The target is ornithine decarboxylase from Microseira wollei.

Target sequence: MAERKWSTLLTELIKFKRLYDTNAPLNIALKSVAPHYTKQQMGLRDLCNAIHESYRANNILQAIHDMYLTLPEPAMRPADAYKALVQGHVERVDIEEAIGRIAATMVAPTPPGIPVIMPGERFIPESRSIIEYLRFTREFDRQFPGFETEIHGLRIEESFSGKRYTIDCVKE

Starting binder: SKELEAFKKSLKAFVKEAKERLKEIRKNGGSPEEIDALEFELVGAVRQAYMMLPPGEETPDIKALIELLKELRAELKAVKAQ

Here is the predicted structure of the unmutated complex.
Amino acid sequence: MAERKWSTLLTELIKFKRLYDTNAPLNIALKSVAPHYTKQQMGLRDLCNAIHESYRANNILQAIHDMYLTLPEPAMRPADAYKALVQGHVERVDIEEAIGRIAATMVAPTPPGIPVIMPGERFIPESRSIIEYLRFTREFDRQFPGFETEIHGLRIEESFSGKRYTIDCVKE
Amino acid sequence: SKELEAFKKSLKAFVKEAKERLKEIRKNGGSPEEIDALEFELVGAVRQAYMMLPPGEETPDIKALIELLKELRAELKAVKAQ
């Protein structure tokens, strides 16, 4: 059983490496995302390099560092924030308007999957670093459809002007 | 209650250590790495305290420790800024 699982994983990694080394067309290498990239006429290696360069150009490691050095202010008990959420006493707040609001849910970017704000904590002016990271994520998701950054607690809504990134906040 | 007393003891020990580390940084100058590490530890300690004791449920002595950690962080940030 374990040997069969490892053999299958190794086979898939070898296949990926060959597709990467040959810069295989995305409609072969990554069928599910290839339609997003038809105009760019890029192969698998080109796409991986573009993603890496975007992370490097935006100093993503520094942005993550700065975000986790913030210390949001507790404003209500997590249980009370959860109660507000269950009772619908919340509203979806655009990330651009989040400073001053109390988060109704945890917000946890992946990577690293560690919360930057807990339920019941208030976004304070220092939390601007959190908002800036979310802005980078929104731009990244626009540039690389199919590779959207997973952020627990973030909602993405369609609107006539594009995608809107919101957080559930307690109605005060 | 035993868990809370153990946590309080560890928090007091860290406050003492953090004060000593900040004193050495002020006296001898700290590397950017030393200053950054202490700030991360101070922030982490406060966040852990908040997770152990939600707002409105802190005892006065834990509240005092949290405020002292925040003061130490503020002092460290002032050193960082020169």

All structures and binding effects described here were predicted by computation, not measured in a laboratory.

The first mutant was E39F/F40N/V43I/E57Y. Binder E39 had rested on target L69, and F40 on H65, Y68 and L69. Binder V43 had grazed target residues 68 to 71, while E57 formed a salt bridge with R77. Predicted binding was much looser, with no reliable pose. Losing the aromatic ring at position 40 may have mattered, but the mutations could not be judged separately.

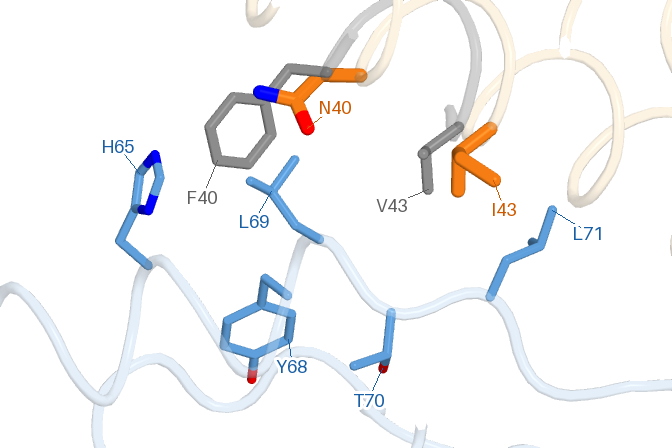
Binder V43I/F40N on the earlier pose near target H65, Y68, L69 and L71, with old side chains gray, new ones orange and target residues blue. Dashes in these pictures mark polar contacts in a single prediction; the description keeps to bonds found in a majority of the models.

E39K/V46A/R47V changed binder E39, on target L69, along with V46 and R47, both on target L71. R47 had also formed a salt bridge with target E121. The binder's modelled hold loosened greatly, and its placement became uncertain. The shorter side chains probably left L71 less covered, and valine could not pair with E121.

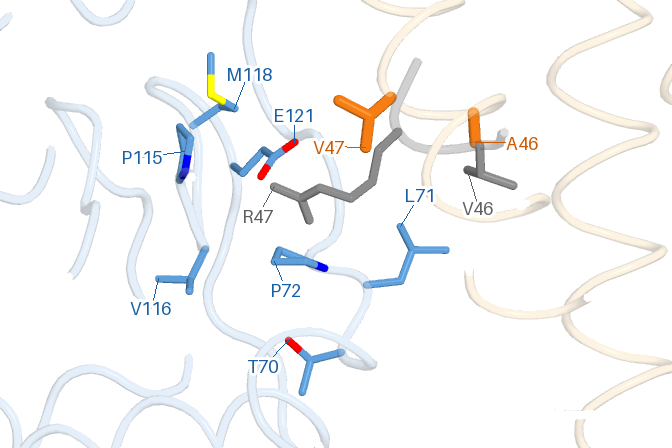
Binder R47V/V46A on the earlier pose near target L71, P115 and E121.

E39K/V43E/R47F/R73N again altered binder E39, V43 and R47, all near target L69 or L71. It also replaced R73, which had hydrogen-bonded to the target's L69 backbone and paired with E126. Predicted recognition was far poorer, and no convincing complex emerged. Burying a charge at position 43 or losing the arginines could each have contributed.

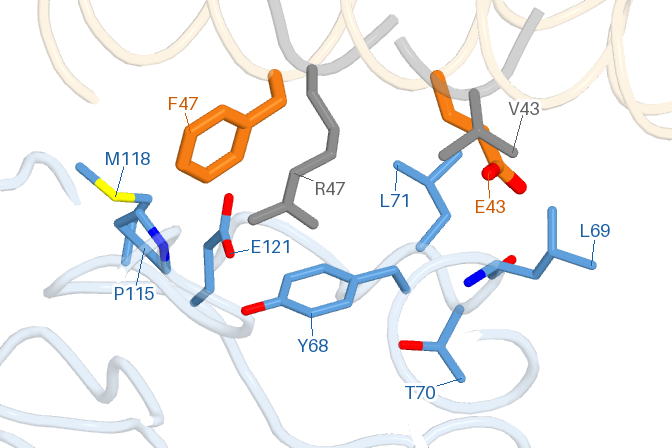
Binder R47F/V43E on the earlier pose near target Y68, L69, L71 and E121.

V43A shortened a valine in the binder's second helix that had only brushed target Y68, L69, T70 and L71. The predicted interaction suffered badly, leaving no dependable pose. Such light contacts did not explain the loss, though valine may have filled space that alanine could not.

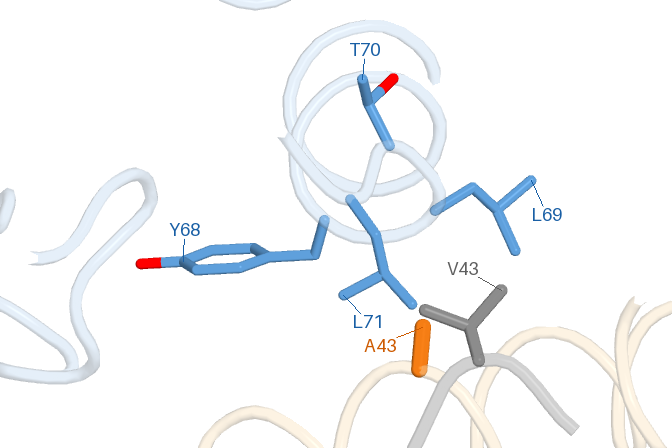
Binder V43A beside target Y68, L69, T70 and L71.

In D36L/E39I/Y50M/E57Y, the binder's D36 had hydrogen-bonded to target H65, E39 had touched L69, Y50 had lain against P74, and E57 had paired with R77. Computed binding was much weaker, and the binder had no clear placement. Neither the hydrogen bond nor the salt bridge could have survived these substitutions, which may have been part of the cost.

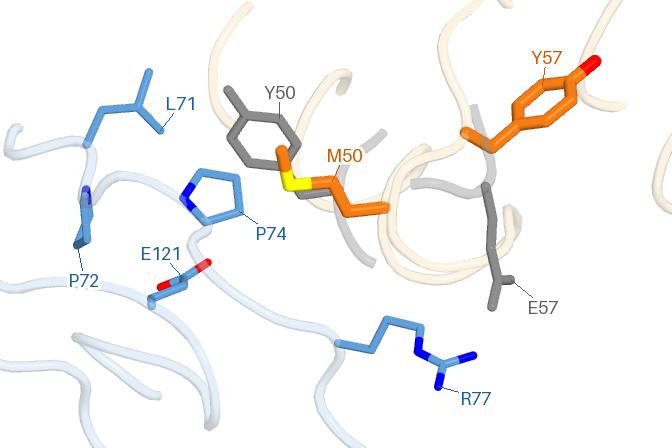
Binder Y50M/E57Y on the earlier pose near target P72, P74 and R77.

V46M/R47I/Y50T/K70Y replaced binder V46 and R47 on target L71, Y50 on target P74, and K70, which had skimmed target E73. The predicted hold slackened sharply, with no trustworthy pose. Isoleucine and threonine are short, branched and less suited to helices, so they may have cost both reach and stability. The starting design remained the best so far.

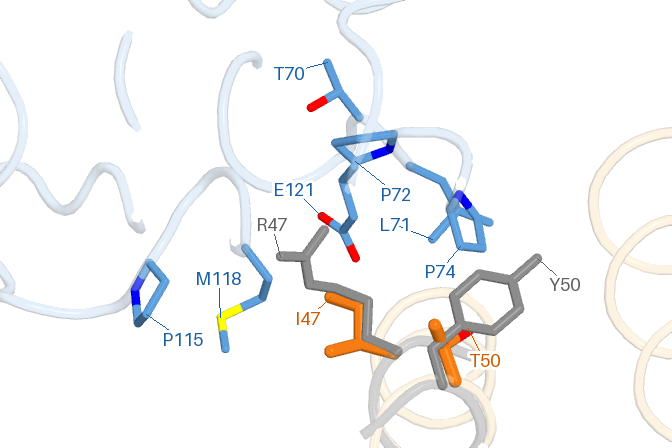
Binder R47I/Y50T on the earlier pose near target L71, P74 and E121.

Y50R exchanged the binder tyrosine that had lain against target P74. Predicted recognition was better, making this the best design so far. The arginine kept the P74 contact and added a hydrogen bond to the target's P72 backbone, probably because its long chain could both cover a proline and reach a carbonyl. Elsewhere, binder V43 settled on target L69, M51 met M118, and R47 bonded to the Y68 backbone. The salt bridges from binder E57 and R73 disappeared, suggesting that they were dispensable.

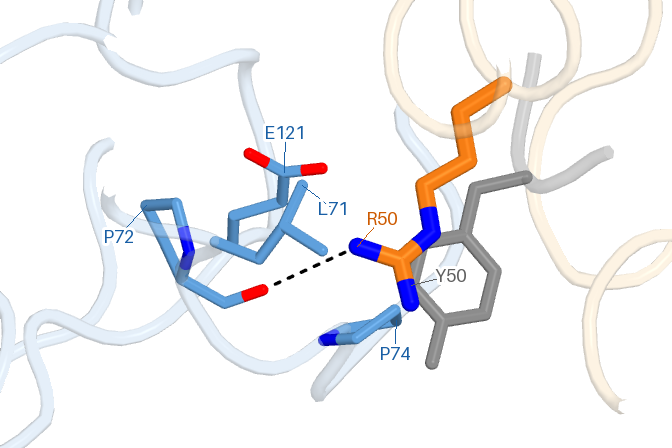
Binder Y50R beside target L71, P72, P74 and E121.

E39Q/F40H/R73E, built on Y50R, changed binder E39 on target L69, F40 on H65, Y68 and L69, and R73, which had bonded to the L69 backbone. The modelled interaction suffered. Q39 still touched L69, but H40 no longer reached Y68 and the binder's E73 made no lasting contact. Binder P54 and P55 also came away from target P78 and P74. The smaller ring and the reversed charge were both plausible causes.

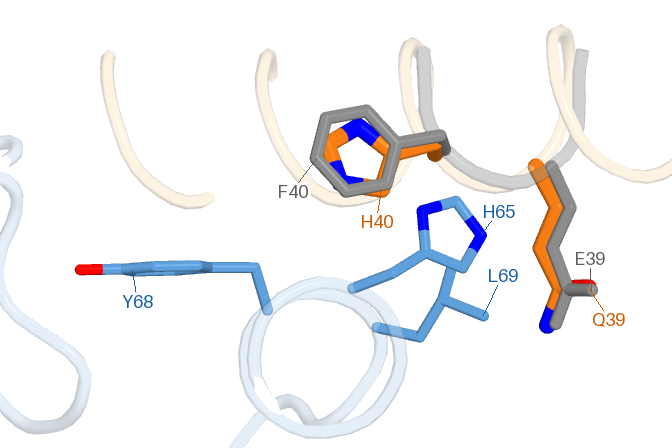
Binder F40H/E39Q beside target H65, Y68 and L69.

In D36E/F40Y/P55Y/K70Q, binder D36 had bonded to target H65, F40 had covered H65, Y68 and L69, and P55 had touched P74. K70 no longer had a persistent partner. Predicted binding was tighter, and these mutations joined Y50R in the best design so far. E36 kept the hydrogen bond and also leaned on H65, while Y40 preserved the ring's contacts. Y55 spanned target P74 and M76, and Q70 brushed L71. The larger side chains may have covered the target more fully, though no single mutation could be credited.

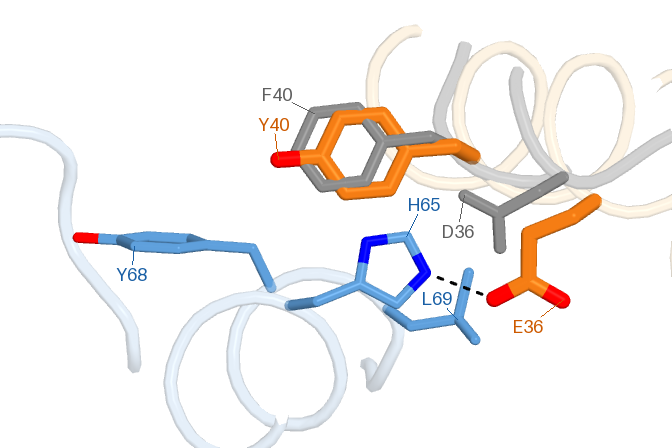
Binder F40Y/D36E beside target H65, Y68 and L69.

V15A/E20K/L53A altered two residues in the binder's first helix and one in a loop, none in regular contact with the target. The computed hold tightened, and all three mutations were carried forward. The new residues made no lasting contacts either, so any effect was presumably indirect, perhaps through the binder's fold.

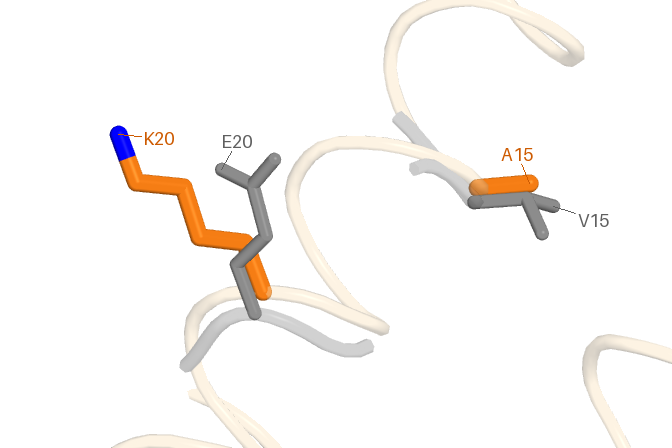
Binder V15A/E20K, with no target residue close enough to draw.

G29K replaced a binder loop glycine that had no stable target contact. Predicted recognition was essentially intact. The lysine found no partner either, which probably explained the lack of effect, and the mutation was not kept.

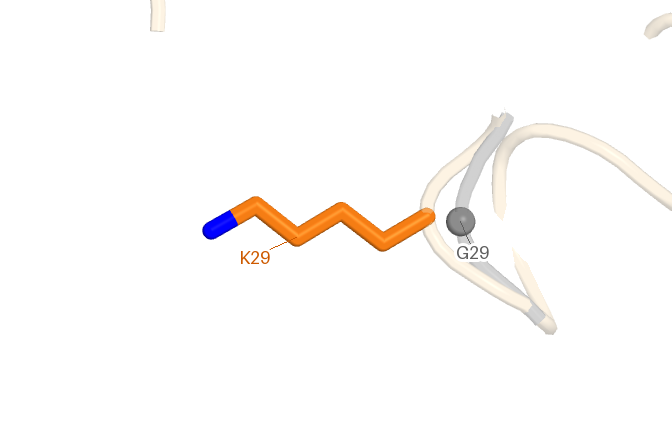
Binder G29K, with no target residue close enough to draw.

E39G/M51I/Q70R changed binder E39 on target L69, M51 on P115 and M118, and Q70 at the edge of L71. The predicted interaction suffered heavily, and the pose shifted. G39 only grazed L69, I51 lost touch with the target, and R70 brushed E126. Binder Y40, R47 and Y55 gained polar contacts with target H65, E121 and M76, respectively, but E36 lost its bond to H65 and R47 left Y68. The gains apparently could not offset the lost contacts, and glycine may also have weakened the helix.

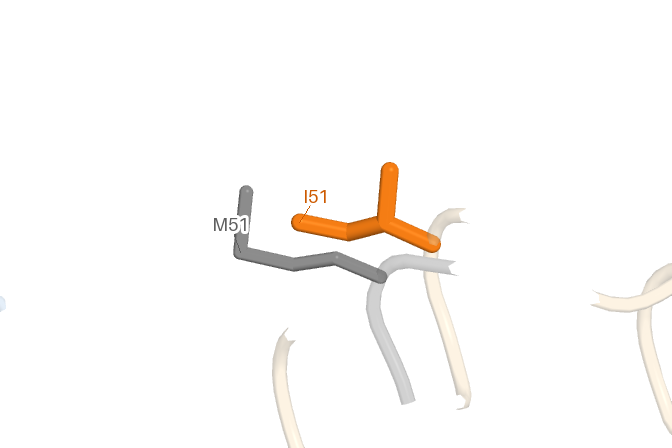
Binder M51I, with the old binder laid onto the new pose and no target residue close enough to draw.

R73L replaced an arginine in the binder's third helix that by now rested against target L71. Modelled binding was far looser. The leucine scarcely reached L71, suggesting that a hydrophobic side chain was no substitute for arginine's length or charge.

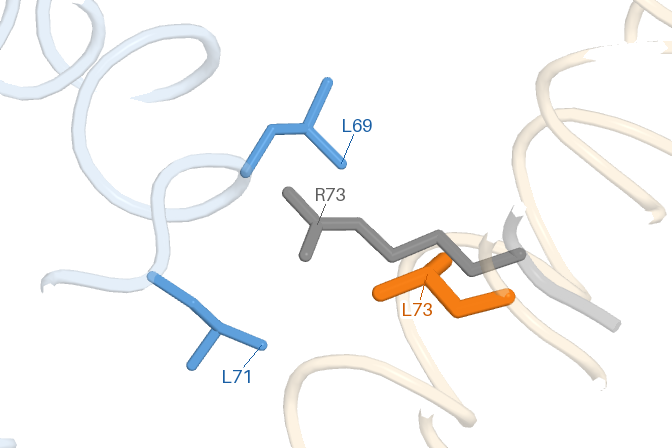
Binder R73L beside target L69 and L71.

E36L/Y40T/R50G/E57D changed binder E36 on target H65, Y40 on H65, Y68 and L69, and R50 on P72 and P74. E57 had only skimmed target R77 and A79. The predicted hold loosened drastically, and no credible pose remained. Removing hydrogen bonds and aromatic packing together probably undermined both ends of the binding helix.

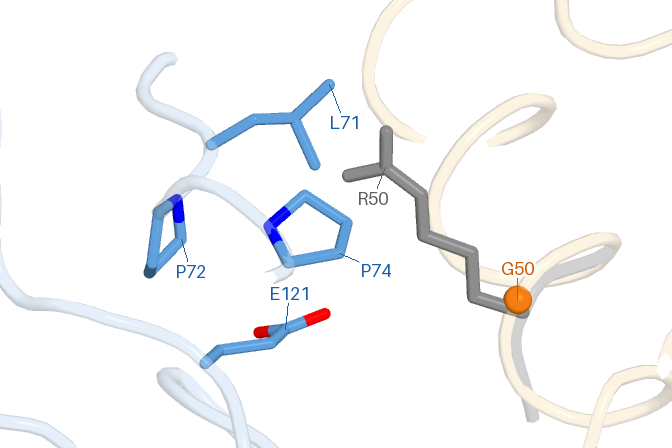
Binder R50G on the earlier pose near target L71, P72, P74 and E121.

R47Y replaced the binder arginine that had lain against target Y68 and hydrogen-bonded to the backbones of Y68, T70 and P115. Computed recognition was far poorer. The tyrosine rested on target I114 and P115 without making those bonds. Binder M51 lost target P115, although R73 regained its bond to the L69 backbone. A lone hydroxyl probably could not replace a guanidinium group able to serve several carbonyls at once.

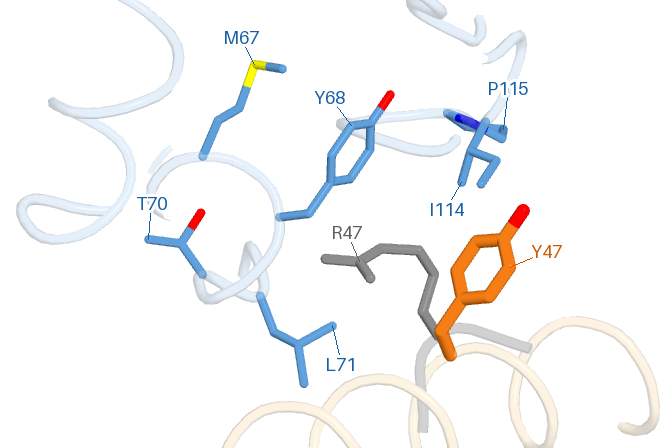
Binder R47Y beside target Y68, T70, I114 and P115.

P60A changed a proline in the binder's third helix that had no sustained target contact. The predicted interaction was largely unaffected. Alanine likewise stayed off the interface, so this position seemed to matter little, and the mutation was not retained.

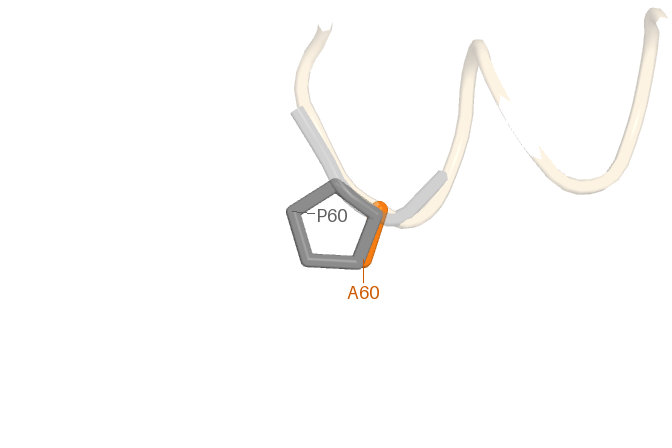
Binder P60A, with no target residue close enough to draw.

The best design overall was V15A/E20K/D36E/F40Y/Y50R/L53A/P55Y/K70Q. It was predicted to bind far better than the starting design, with a confidently modelled interface.

Final binder: SKELEAFKKSLKAFAKEAKKRLKEIRKNGGSPEEIEALEYELVGAVRQARMMAPYGEETPDIKALIELLQELRAELKAVKAQ

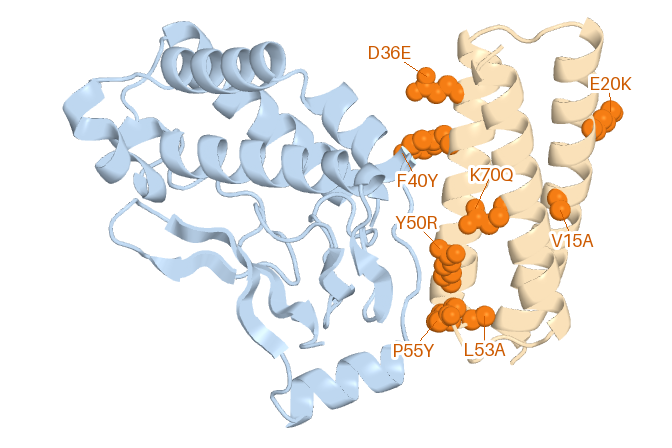
The whole final complex, with the target pale blue, the binder pale orange and the side chains that differ from the start as orange spheres.

The predictions favored a binder whose second helix lay along target H65 to P74, combining hydrophobic packing with hydrogen bonds to the exposed backbone. The clearest preferences were for arginine at binder position 47, bonding to target Y68, T70 and P115, and at position 50, bonding to P72 and covering P74. Valine at binder position 43 and arginine at 73, both against target L71, were also supported by single mutations.

Less directly, the predictions favored an acidic residue at binder position 36 for target H65, and a large aromatic ring at 40 for H65, Y68 and L69. Binder E39 on target L69, V46 on L71, M51 on P115 and M118, P54 on P78, and Y55 on P74 and M76 completed the interface. The changes to avoid were shrinking V43, replacing R47 or R73 with hydrophobic residues, and giving up packing or backbone hydrogen bonds for salt bridges, which the final design did without.